Reading a nanobody interface on a DUF6664 family protein

The surface this nanobody covers is mostly helical, with a short loop alongside, and it mixes acidic side chains with tyrosines, polar groups and aliphatic patches. It belongs to a DUF6664 family protein from Eubacteriales, and the sequence may represent just one domain.

Target sequence: MSYSKDSQDFVLNNLVKRVEELFGEIDSDIATNLLHSNEEYSKLYYRLIEIQQQYPAVQKAVDGEGGVSLNKDEHKALIEYLRVYEETDSMERLEAYFQGHADCMAYLKRISAL

Starting nanobody: QVQLVESGGGLVRPGGSLRLSCAASGSLIHFAYIGWYRQAPGKQRELVARIYVTGSIEYADSVKGRFTISRDNAKNAVYLQMNSLKPEDTAVYYCNARRISRSRRRYWGQGTQVTVSS

All structures and outcomes here are computed rather than measured, with each swap's effect inferred from how a model rates the predicted interface. Residues are numbered sequentially along each chain, without an antibody numbering scheme. Each candidate alters the nanobody and is compared with the reference, the best design so far.

What happens with T54L, which puts a larger, nonpolar side chain in CDR2?

Prediction: Affinity is lower. The binder's T54 rests against target Y46, but with leucine the model finds no reliable placement for the nanobody. The site may favor a compact side chain, though there are no new contacts to confirm this.

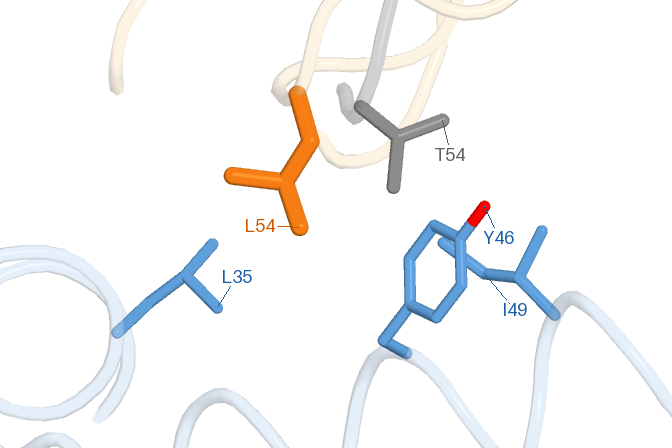
T54L near target L35, Y46 and I49, with the old side chain gray, the new one orange and target residues blue. In every panel, a dashed line is a polar contact in that particular model; the discussion ignores those that don't recur across predictions.

How does R99Y, an aromatic ring in place of a CDR3 charge, fare?

Prediction: It performs about as well as the reference. Arginine hydrogen-bonds to target S28, whereas tyrosine leans against it. Binder I100 gains a backbone hydrogen bond to target Y45 while binder R98 loses its salt bridge to target D63, so the changes may cancel.

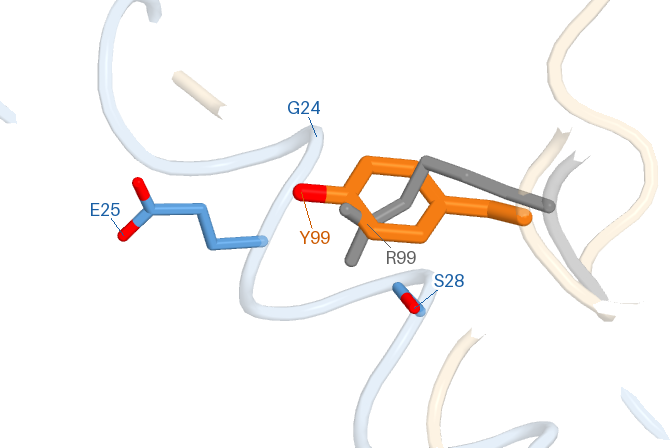
R99Y beside target G24, E25 and S28.

What does S56Y do in CDR2?

Prediction: Affinity is essentially unchanged. Serine only grazes target Q53, and tyrosine lies against it. However, binder Y52 loses its own contact with that glutamine, suggesting that one ring simply takes over from another.

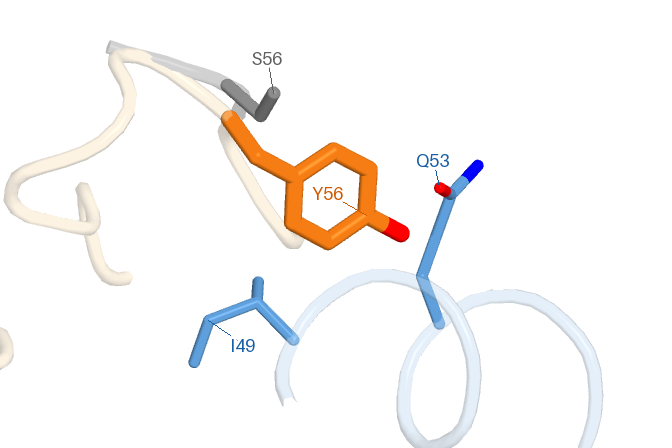
S56Y with target I49 and Q53.

What follows from pairing Y52N with T54R in CDR2?

Prediction: The pair underperforms in silico. Binder Y52 covers target I49 and Q53, and binder T54 meets target Y46. Asparagine offers less surface, while arginine adds length and charge. No trustworthy complex emerges, and either swap could be responsible.

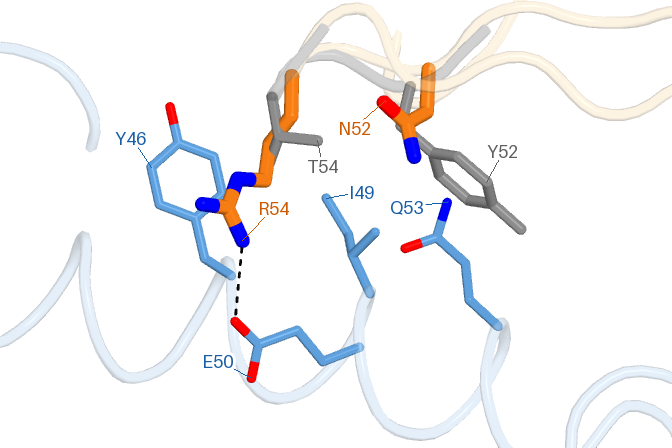
Y52N and T54R among target Y46, I49, E50 and Q53.

How about I100T together with R106V, both in CDR3?

Prediction: Affinity falls, and the binder's position becomes uncertain. Its I100 sits against target A31 and Y45, while its R106 hydrogen-bonds to the backbone of target D63 and forms a salt bridge with target E65. Threonine is less hydrophobic and valine is uncharged, so both swaps are plausible causes.

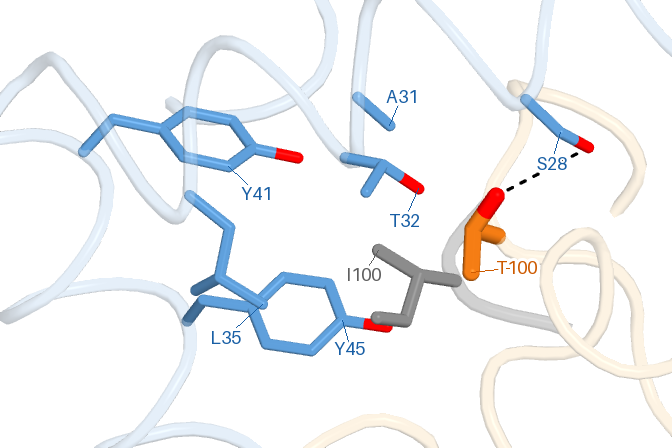
I100T among target S28, A31, T32, L35, Y41 and Y45.

What comes of L28R in CDR1?

Prediction: This candidate outperforms the reference in silico and replaces it. Leucine has no lasting target contact, but arginine's backbone hydrogen-bonds to target E25. Binder H30 also gains a backbone bond to target S28. Since these bonds use the main chain, the benefit may come from how the loop settles.

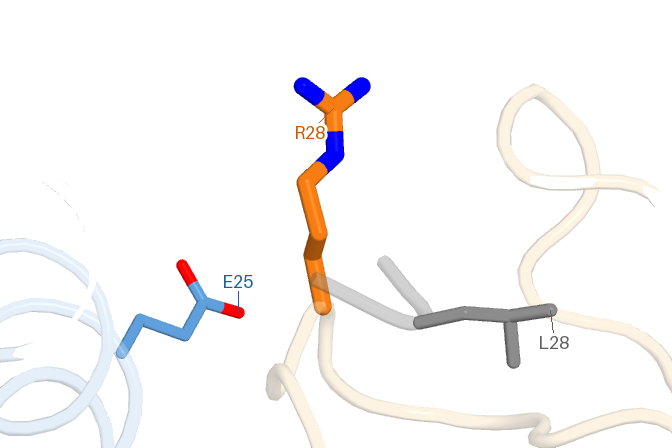
L28R near target E25, with the old binder laid onto the new pose.

What if R106E reverses a charge in CDR3?

Prediction: Affinity is far lower, with no dependable arrangement of the complex. Arginine engages both D63 and E65 on the target. Glutamate would bring a negative charge to these acids, making repulsion a likely explanation. Lost attraction would also fit the earlier candidate containing R106V.

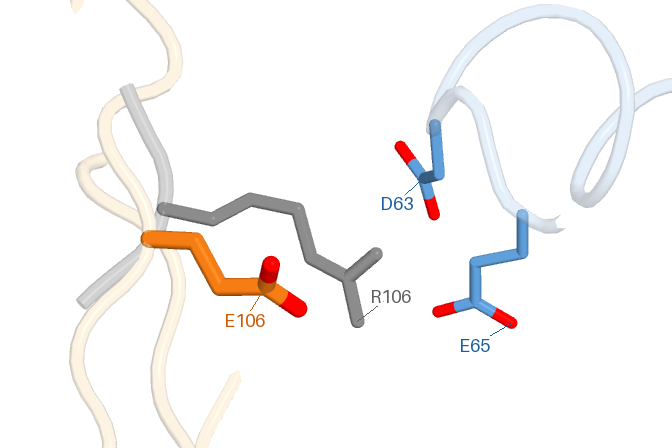
R106E facing target D63 and E65.

How does the shorter, neutral side chain of R99N compare?

Prediction: Affinity is higher, and R99N is carried forward. In the current reference, arginine bonds to the backbone of target G24 and pairs with target D27. Asparagine gives up the salt bridge, keeps the backbone contact and nestles against target S28, while binder R102 gains contact with target Y45. A compact polar residue may seat CDR3 better than arginine or tyrosine.

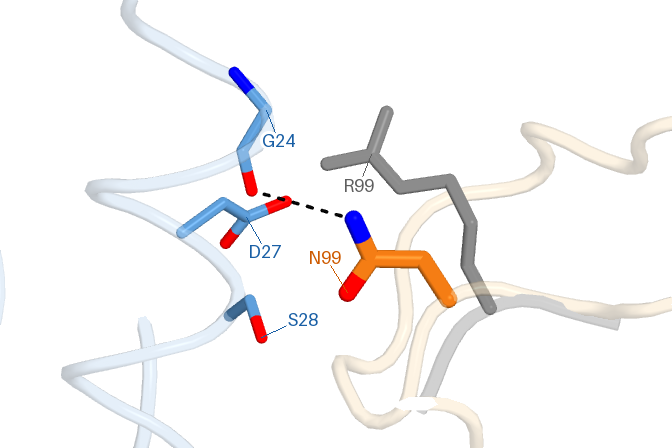
R99N with target G24, D27 and S28.

Does I57L, a change of branching in CDR2, make a difference?

Prediction: The two designs are about level, so the reference stays. Isoleucine brushes target Q53, and leucine's backbone hydrogen-bonds to it. That extra bond brings no evident benefit.

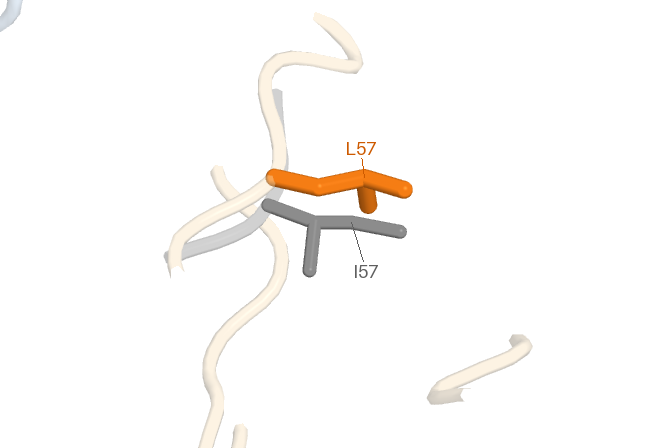
I57L, with no target residue close enough to be drawn.

What is the effect of Y52W in CDR2 with S103R in CDR3?

Prediction: Together they raise affinity, and both enter the reference. Tryptophan retains tyrosine's contacts with target I49 and Q53 and extends to target Q52. Serine lies at the fringe of target D27 and Y85, whereas arginine forms a salt bridge with D27. Broader coverage and charge pairing could each help, but their shares cannot be separated.

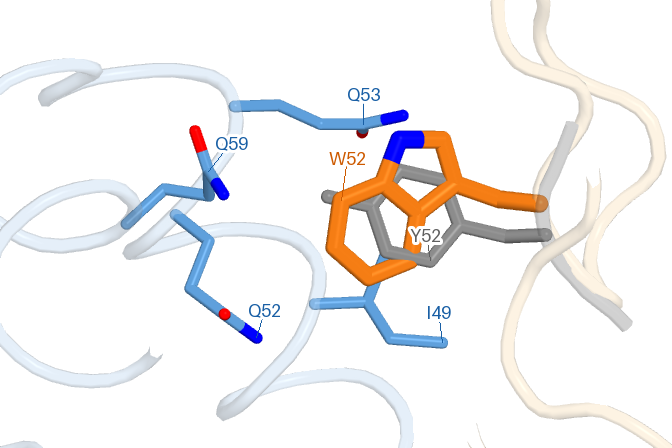
Y52W against target I49, Q52, Q53 and Q59.

What does E58T, removing an acid from CDR2, bring?

Prediction: It outperforms in silico and becomes the reference. Both side chains only skim target Q53, so direct contacts do not explain the gain. Elsewhere, binder Y37 and R50 regain bonds to target D63, although others disappear. Shedding negative charge may suit this acidic surface.

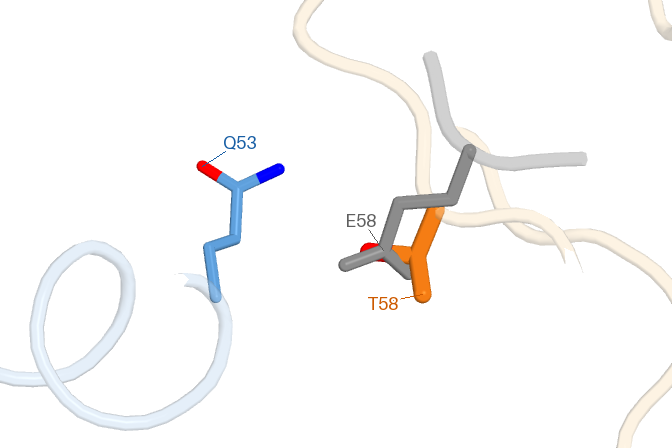
E58T near target Q53.

How does A32M play out in CDR1?

Prediction: Affinity is lower, and the swap is dropped. Alanine lightly touches target Y45, yet the longer methionine finds no stable partner. Binder I29 loses contact with target E25 and S28, and binder H30 loses its backbone bond to S28. The added bulk may displace the loop.

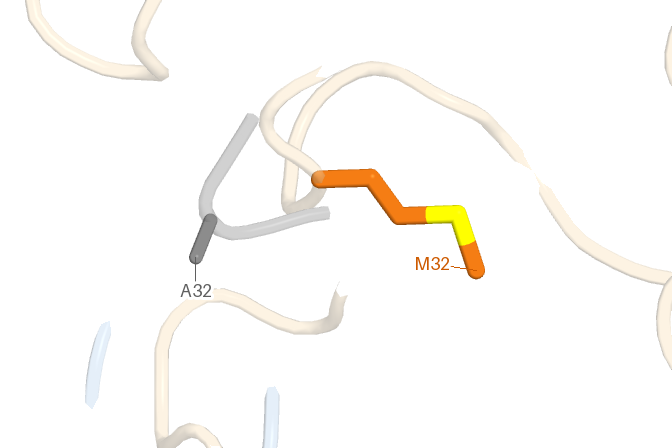
A32M, with the old binder laid onto the new pose and no target residue close enough to be drawn.

What results from I57T in CDR2 combined with R104G in CDR3?

Prediction: Affinity rises, and both swaps are kept. Threonine turns a marginal contact with target Q53 into a backbone hydrogen bond, as leucine did without benefit. Glycine abandons arginine's salt bridge to target D27, but binder S101 now hydrogen-bonds to that acid and binder R106 pairs with target E65. Glycine's flexibility may help CDR3 settle, though neither swap is tested alone.

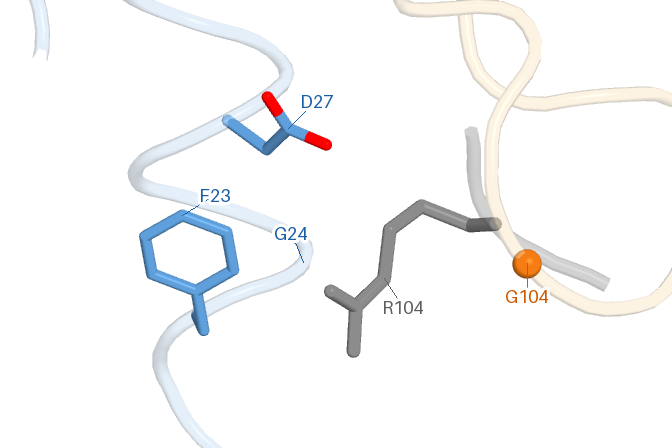
R104G near target F23, G24 and D27.

What happens when R28V takes a charge out of CDR1?

Prediction: There is no appreciable change, and arginine stays. Valine makes the same backbone hydrogen bond to target E25, supporting the idea that charge matters little here. Why the original leucine lacks this bond is unclear.

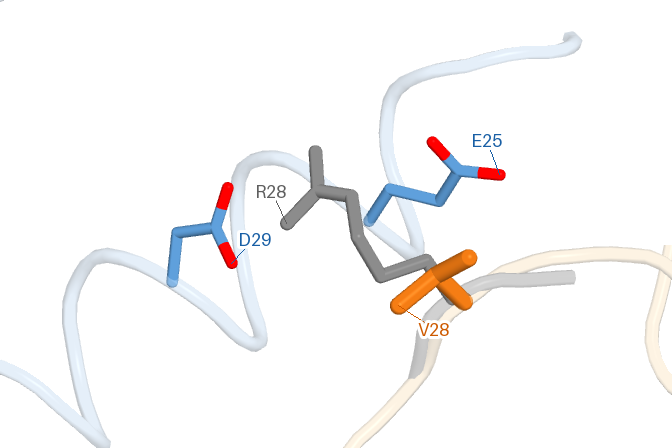
R28V beside target E25 and D29.

How do R28P and Y33F fare together in CDR1?

Prediction: They underperform the reference in silico. Proline, which has no backbone NH, touches target E25 without the hydrogen bond. Phenylalanine loses tyrosine's faint contact with target D63. Farther away, binder R103 loses salt bridges to target D27 and E92. The cost cannot be assigned to either swap alone.

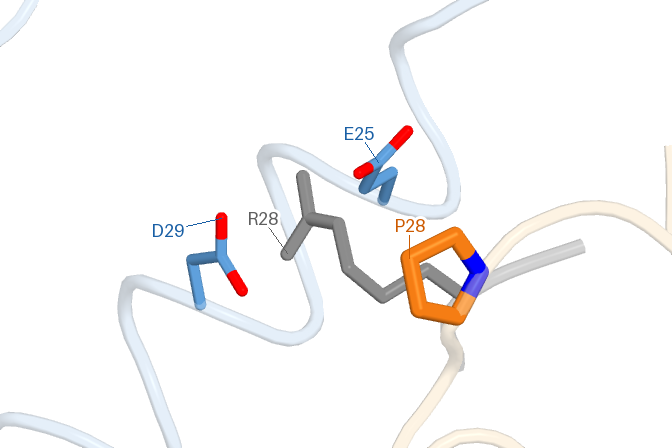
R28P beside target E25 and D29.

What about I29V in CDR1 alongside I100D in CDR3?

Prediction: Affinity drops steeply. Binder I29 fits against target G24, E25 and S28, while the shorter valine only just reaches the latter pair. Binder I100 contacts target S28 and Y45, with a backbone bond to Y45, whereas aspartate hydrogen-bonds to target T32 instead. Placing a charge in a partly hydrophobic site is probably costly, although the trimmed side chain at binder position 29 may contribute.

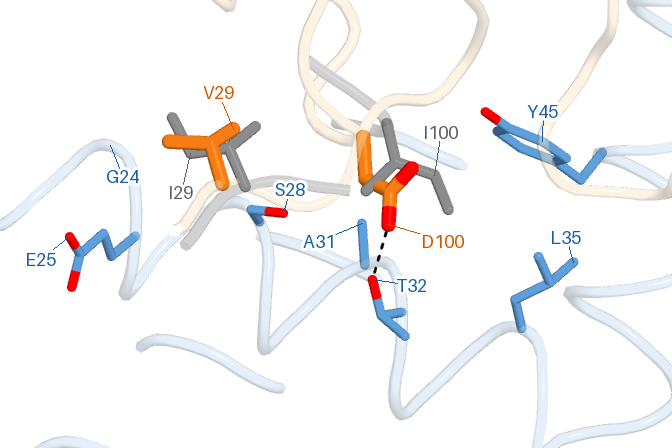
I29V and I100D among target G24, E25, S28, T32 and Y45.

Where does A32V, a modest enlargement in CDR1, lead?

Prediction: Affinity is lower, so alanine remains. Valine makes fuller contact with target Y45 and reaches target I49. However, binder T57 loses its backbone bond to target Q53, and binder R103 its salt bridge to target D27. As with methionine, extra bulk here seems to disturb the fit elsewhere.

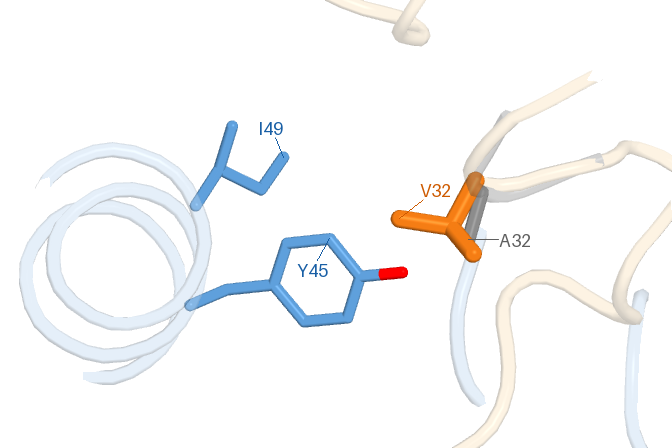
A32V against target Y45 and I49.

The best design overall carries L28R, Y52W, I57T, E58T, R99N, S103R and R104G. Its predicted affinity is far higher than the starting nanobody's, and its interface is modelled with confidence.

Final sequence: QVQLVESGGGLVRPGGSLRLSCAASGSRIHFAYIGWYRQAPGKQRELVARIWVTGSTTYADSVKGRFTISRDNAKNAVYLQMNSLKPEDTAVYYCNARNISRRGRRYWGQGTQVTVSS

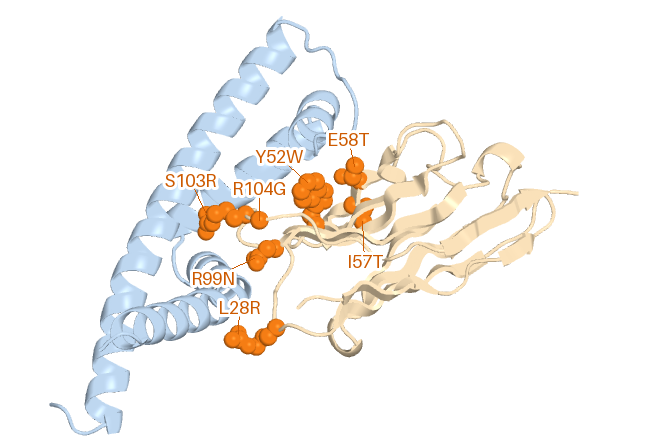
The final complex, with the target pale blue, the binder pale orange and side chains that differ from the start as orange spheres.

For this target, the predictions favor hydrophobic contacts along the helices, bordered by well-placed positive charges. Binder I29 and I100 lie against the target's G24 to S28 stretch, with I100 also reaching target Y45, and a broad aromatic at binder position 52 covers target I49, Q52 and Q53. Evidence for these choices comes from paired swaps. Binder R106 has direct support as a partner for target D63 and E65, which binder R50 and R45 also engage, respectively. Binder R102 and R103 between them meet target D27, D89 and E92.

The predictions also favor compact residues at several binder positions: alanine at 32, threonine at 54 and 58, and asparagine at 99. Position 28 accepts arginine or valine, both of which bond to target E25 through the backbone. The changes to avoid are an acid at binder position 106, extra bulk at 32 or 54 and, less certainly, polar replacements at 100, a small residue at 52 or proline at 28.